User: Which surface of the putative pterin-4-alpha-carbinolamine dehydratase from an Actinomycetota bacterium does this antibody Fv cover?

Target: MNRISDAAFLTWVANHPDWVREDETIFKTRRGDTFAAAMGFVTGIGVLADTADHHPDIDIRYRDVTVALTTHSEHALTTKDLELAAAIDALP

Starting design: VH: EVQLVESGGGLIQPGGSLRLSCAASGLTLINAKVSWVRQAPGKGLEWVSVIRYKDKTSYADSVKGRFTISRDNSKNTLYLQMNSLRAEDTAVYYCARLDVPFFSWGQGTLVTVSS VL: DIQMTQSPSSLSASVGDRVTITCQASQDIDSSLNWYQQKPGKAPKLLIYDASHLLTGVPSRFSGSGSGTDFTFTISSLQPEDIATYYCQQNKKEPYTFGQGTRLEIK

Predicted complex (target, then binder):
Amino acid sequence: MNRISDAAFLTWVANHPDWVREDETIFKTRRGDTFAAAMGFVTGIGVLADTADHHPDIDIRYRDVTVALTTHSEHALTTKDLELAAAIDALP
Amino acid sequence: EVQLVESGGGLIQPGGSLRLSCAASGLTLINAKVSWVRQAPGKGLEWVSVIRYKDKTSYADSVKGRFTISRDNSKNTLYLQMNSLRAEDTAVYYCARLDVPFFSWGQGTLVTVSS
Amino acid sequence: DIQMTQSPSSLSASVGDRVTITCQASQDIDSSLNWYQQKPGKAPKLLIYDASHLLTGVPSRFSGSGSGTDFTFTISSLQPEDIATYYCQQNKKEPYTFGQGTRLEIK
């Protein structure tokens, strides 16, 4: 688990353009077609998070699911954050 | 390709109100930090406002309390509600994405505040 | 607010000259500084971000350097199409302020 330099983040986000960075946290909102689809997405994130042993903050507003990733123990973005973000992008 | 298209500019009297729109394509506004930047005729660029994550907003001191930035994510459109307009608000208003490495500017819309 | 001071405010140079514009921030912004070119009637165009990173497609005669509070923008060999106004902008901390601009003309 390594802290992410600003340059490494710029390279990564160019390939994951829906993630927005504020300070040491990245965010993405995905709207499900239905509330049930949104909850399915949340469940998929839960499985990925447990597998990675790295857990995002998840905010659910009806069909809008916002995922926030940071590494609290490092007070920084780390490779764990970006790897989980990429895995979340791959969810159906 | 990202396109930002501003509209809603025009001539308005001091004290009046006007709403600017910025229609976005090629990006999803809910996942972007998007700003309004203005330029008075013959003058430099002035950052006006930004909307970001969870619709959190920030404003330049010169417009606080008078302007409101918002967005309609279902229409992928950014707005600037301008109230209590003053002559010094006369400018071309640009909608812009200014977060590295993503940079996009609209063509601008002119707002003229004059008696 | 972080104030950005550009120098000079206007500049005339000959084709082929080396042109230097400076930008000073009122507080440390690390490398969070961008350089824009604006031609009359057009929206600004980004040339350089993060102080020194040239945007893809921008000619190599443009460069930037600096960190902290002092930044330099350079055109190594001025071309006729470089007539424009140039702005620096910090994006370290909101409000993302601009310098007052440098108008560049060809002698």

Reply: It covers a helix bearing target Leu10 and Val13, the following loop, and strands bearing Val20, Phe27 and Thr29. Heavy-chain CDR3 meets the helix, while CDR1 and CDR2 reach the strands. All structures and outcomes here are computed, with no experiment to confirm them. Numbering is sequential along each chain.

User: What does tryptophan in place of heavy-chain Val100 do?

Reply: The mutant is predicted to bind far worse than the starting design, which remains the incumbent. Valine rests against target Leu10, whereas tryptophan leaves the antibody without a reliable placement. The large ring probably lacks room beside the helix.

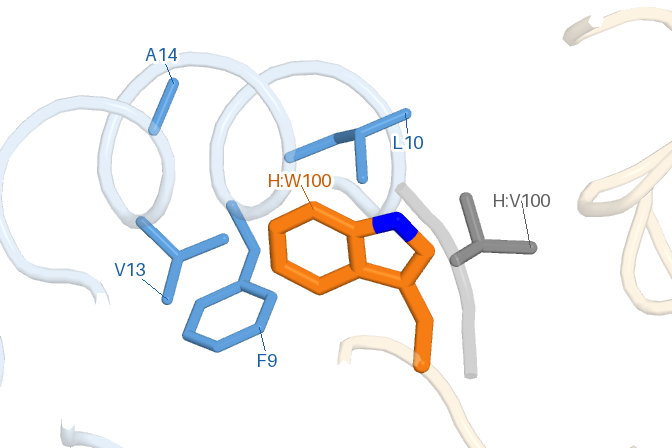
Tryptophan (orange) in place of heavy-chain Val100 (gray), with target Phe9, Leu10, Val13 and Ala14 (blue). In every panel, a dashed line is a polar contact in that particular model; a bond that most other predictions lack is treated as absent in the text.

User: And serine in place of heavy-chain Pro101?

Reply: The predicted effect is strongly negative. Proline touches target Leu10 and Val13, but no dependable complex emerges with serine. A small polar side chain likely suits this greasy patch poorly.

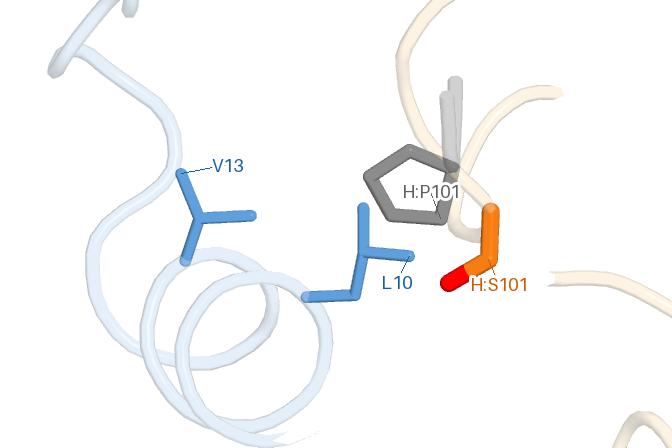
Serine in place of heavy-chain Pro101, with target Leu10 and Val13.

User: What about methionine in place of heavy-chain Thr28, lysine in place of heavy-chain Asn31 and phenylalanine in place of light-chain Tyr49?

Reply: Together they are expected to hurt greatly. The asparagine meets target Asp18 and hydrogen-bonds to the Thr29 backbone, while the threonine only grazes Asp18 and the tyrosine has no consistent contact. Losing that bond may matter, but the mutant's placement is uncertain and no edit is isolated.

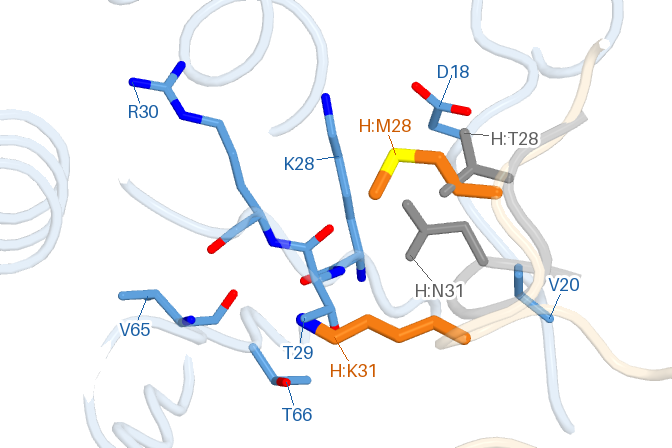
Heavy-chain Lys31 and Met28 overlaid on the incumbent's pose, with target Asp18, Lys28 and Thr29.

User: How does phenylalanine in place of light-chain Glu94 fare?

Reply: It is predicted to bind better and becomes the incumbent. Neither side chain steadily touches the target, and heavy-chain Tyr53 loses contact with target Thr66, so the contacts do not explain the gain.

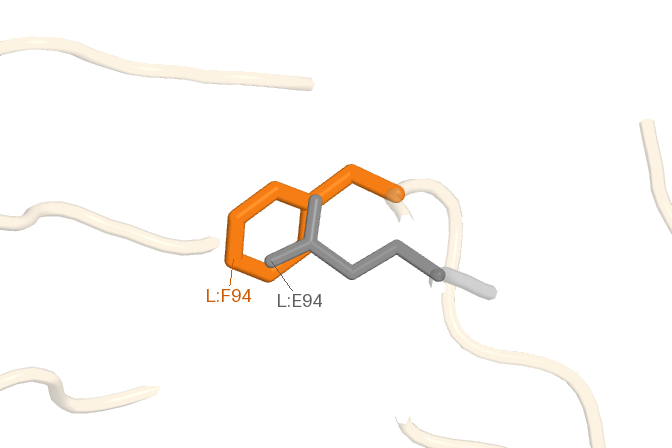
Phenylalanine in place of light-chain Glu94, with no target residue near enough to draw.

User: What of a heavy chain with methionine in place of Tyr53, leucine in place of Lys54 and isoleucine in place of Pro101?

Reply: The combination is predicted to be beneficial, and all three edits join the incumbent. Methionine keeps target Phe27 and trades packing against Glu22 for Val20 and Lys28. Leucine reaches target Asp59 as well as Thr66, and isoleucine adds Ala14 to Leu10 and Val13. These nonpolar side chains may fit the strands and helix more closely, though their separate contributions are unknown.

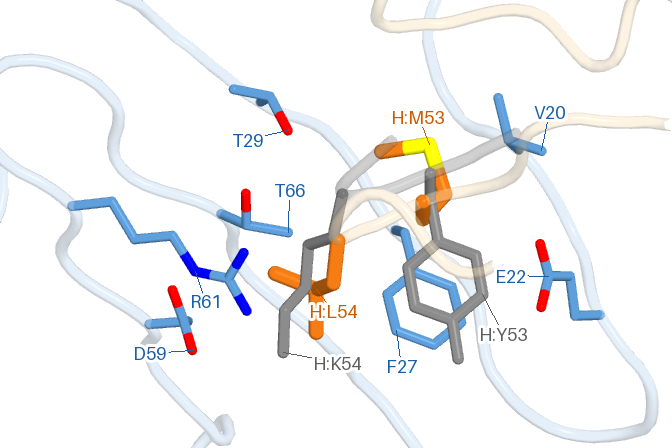
Heavy-chain Met53 and Leu54, with target Val20, Glu22, Phe27, Asp59 and Thr66.

User: And isoleucine in place of heavy-chain Leu54, with valine in place of heavy-chain Ile101?

Reply: This mutant is predicted to bind worse, so the incumbent stays. Isoleucine keeps target Thr66 but loses Asp59, and valine keeps Leu10 but loses Val13 and Ala14. Shape and reach seem to matter even among similar hydrophobic residues.

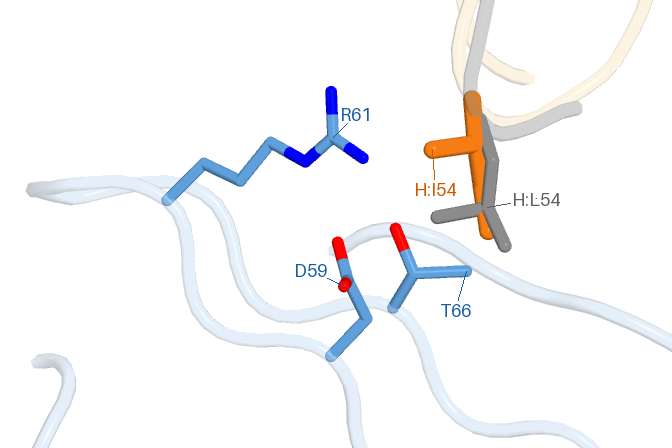
Isoleucine in place of heavy-chain Leu54, with target Asp59, Arg61 and Thr66.

User: What about tryptophan in place of heavy-chain Asn31, glutamine in place of heavy-chain Leu54 and phenylalanine in place of light-chain Asp50?

Reply: They are predicted to be highly deleterious together. In the incumbent, the asparagine bonds to the target Thr29 backbone, the leucine covers Asp59 and Thr66, and the aspartate touches Leu10. The mutant cannot be placed reliably, and any of its edits could be responsible.

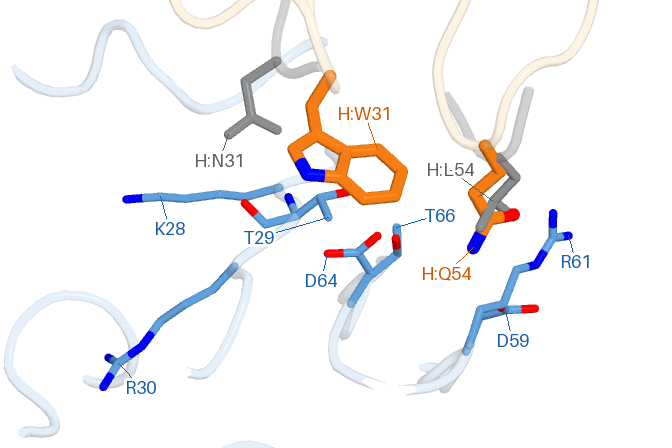
Heavy-chain Trp31 and Gln54 overlaid on the incumbent's pose, with target Thr29, Asp59 and Thr66.

User: Suppose the heavy chain has tyrosine in place of Met53, lysine in place of Leu54 and glutamine in place of Asp99?

Reply: The predicted effect is very negative. Tyrosine meets target Phe27 and Thr66 but misses Val20 and Lys28, and lysine finds no steady partner. Where aspartate brushes target Val20, glutamine lies against Phe9 and bonds to the Trp19 and Arg21 backbones. The antibody shifts and heavy-chain Asn31 leaves target Asp18, so the new bonds apparently fail to offset the losses.

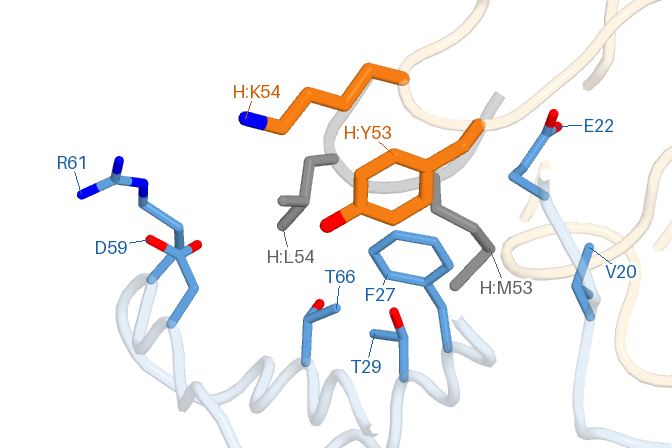
Heavy-chain Tyr53 and Lys54, with target Val20, Phe27, Asp59 and Thr66.

User: And a heavy chain with tyrosine in place of Ile30, serine in place of Ala32 and lysine in place of Leu54?

Reply: It is predicted to bind much worse. Tyrosine retains target Thr29, and serine skims Val20 as alanine does, but lysine gives up Asp59 and Thr66 for a faint touch on Phe27. Heavy-chain Arg52 loses its salt bridge to target Glu22, and light-chain Asp30 nears the similarly charged target Asp6. Both packing and charge may contribute.

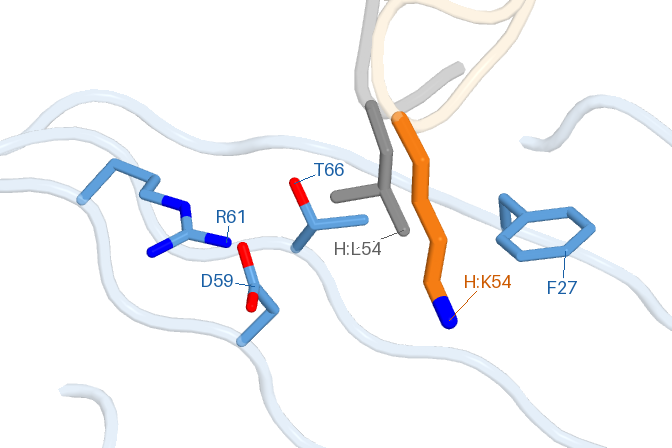
Lysine in place of heavy-chain Leu54, with target Phe27, Asp59 and Thr66.

User: What about serine in place of heavy-chain Arg52, leucine in place of heavy-chain Phe102 and threonine in place of light-chain Ser31?

Reply: These are expected to hurt badly. They remove the arginine paired with target Glu22 and the ring against Val13 and Pro17, while the light-chain serine has no regular contact to lose. No trustworthy arrangement results, plausibly through either heavy-chain loss.

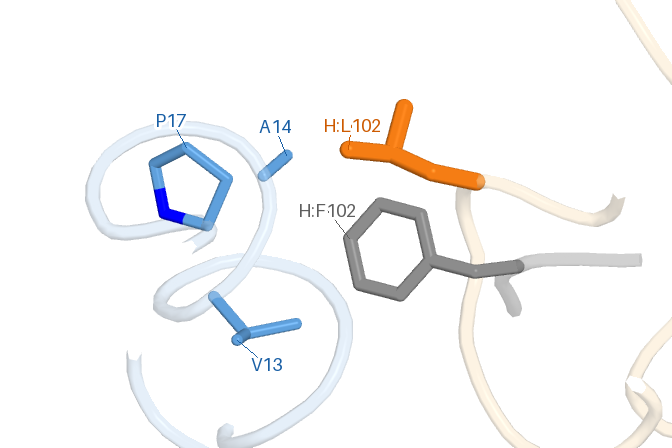
Leucine in place of heavy-chain Phe102, with target Val13, Ala14 and Pro17.

User: How does valine in place of heavy-chain Asp99 fare?

Reply: It is predicted to be strongly deleterious. A glancing contact with target Val20 gives way to packing against Phe9 and Leu10, and the antibody moves. Heavy-chain Arg97 and light-chain Tyr49 gain contacts, but heavy-chain Met53, Leu54 and Val100 lose target Lys28, Asp59 and Leu10, respectively. As with glutamine here, engaging target Phe9 may pull the antibody out of position.

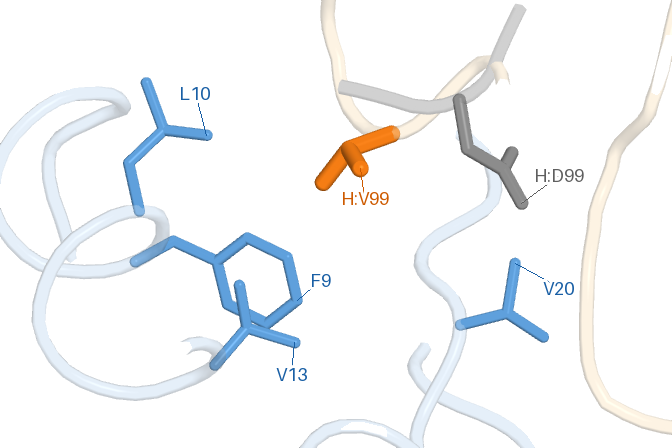
Valine in place of heavy-chain Asp99, with target Phe9, Leu10 and Val20.

User: And tyrosine in place of heavy-chain Lys33?

Reply: The edit is predicted to be about neutral and is not kept. Both residues lie against target Val20 and Glu22. A hydrogen bond to Glu22 replaces one to the target Arg21 backbone, perhaps an even trade, and heavy-chain Asn31 loses target Lys28.

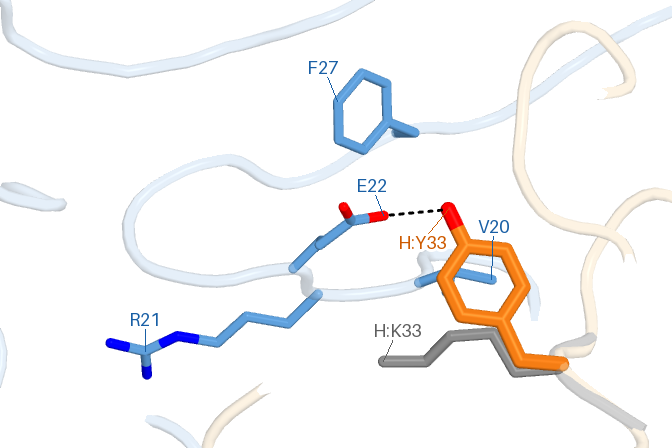
Tyrosine in place of heavy-chain Lys33, with target Val20, Arg21 and Glu22.

User: What does threonine in place of heavy-chain Ile30 do?

Reply: The mutant is predicted to bind far worse. Isoleucine sits against target Thr29, while threonine leaves the binding geometry uncertain. The smaller, more polar residue probably supplies too little packing.

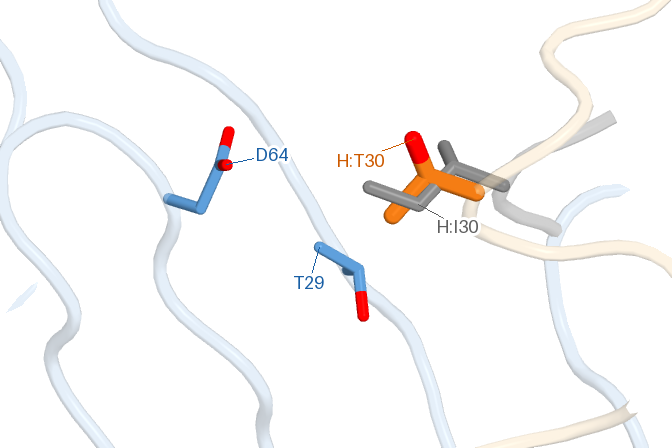
Threonine in place of heavy-chain Ile30, with target Thr29 and Asp64.

User: And valine in place of heavy-chain Ala32?

Reply: Little change is predicted, so the incumbent stands. Either residue only brushes target Val20. Heavy-chain Ile30 gains target Asp64, and heavy-chain Asn31 trades its packing for a bond to the target Asp18 backbone, while light-chain Asp30 approaches target Asp6. Gains and losses may cancel.

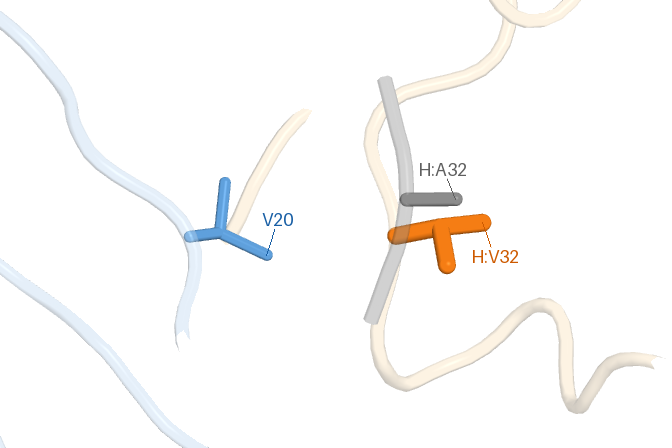
Valine in place of heavy-chain Ala32, with target Val20.

User: What about aspartate in place of heavy-chain Thr28 and lysine in place of light-chain Ser32?

Reply: The pair is expected to help, and both edits join the incumbent. Neither original residue steadily touches the target, nor does the aspartate, but lysine forms a salt bridge with target Asp6. That pairing is a plausible cause, although no mutant isolates it.

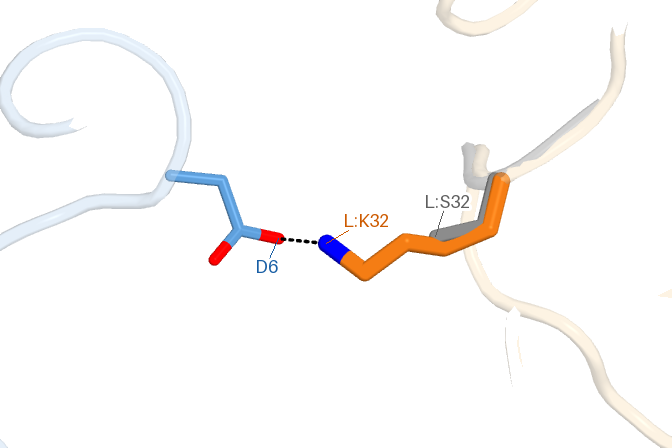
Lysine in place of light-chain Ser32, with target Asp6.

User: Which design is best overall?

Reply: The incumbent, carrying heavy-chain Asp28, Met53, Leu54 and Ile101 with light-chain Lys32 and Phe94, is predicted to bind far better than the start, and its interface is modelled with confidence.

Its sequence: VH: EVQLVESGGGLIQPGGSLRLSCAASGLDLINAKVSWVRQAPGKGLEWVSVIRMLDKTSYADSVKGRFTISRDNSKNTLYLQMNSLRAEDTAVYYCARLDVIFFSWGQGTLVTVSS VL: DIQMTQSPSSLSASVGDRVTITCQASQDIDSKLNWYQQKPGKAPKLLIYDASHLLTGVPSRFSGSGSGTDFTFTISSLQPEDIATYYCQQNKKFPYTFGQGTRLEIK

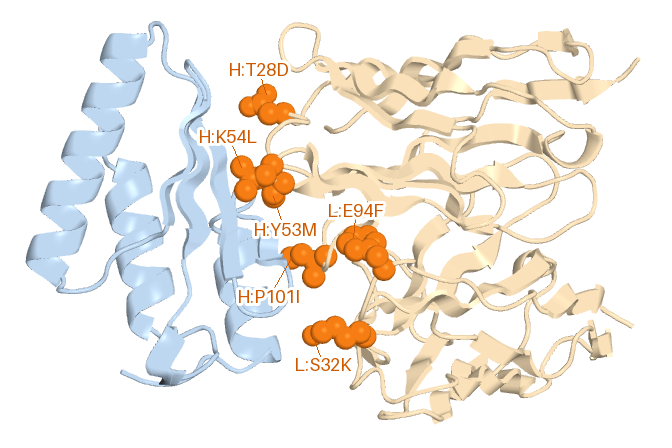
The whole final complex, with the target pale blue, the binder pale orange and side chains that differ from the start as orange spheres.

User: What does this target want from a binder?

Reply: The predictions favor fitted hydrophobic side chains along target Leu10, Val13, Ala14 and Pro17, supplied by heavy-chain Val100, Ile101 and Phe102. Over the strands they favor nonpolar heavy-chain Ile30, Met53 and Leu54, with heavy-chain Asn31 bonding to the target Thr29 backbone. Positive residues complement the acids: heavy-chain Arg52 pairs with target Glu22, and light-chain Lys32 with target Asp6. Several of these preferences rest on combined edits.

The heavy chain tolerates valine at 32 and tyrosine at 33. Elsewhere in that chain, the predictions argue against great bulk at 100, small polar residues at 30 or 101, and replacing Leu54. They also favor keeping Asp99, since the mutants that replace it gain local contacts while displacing the wider interface.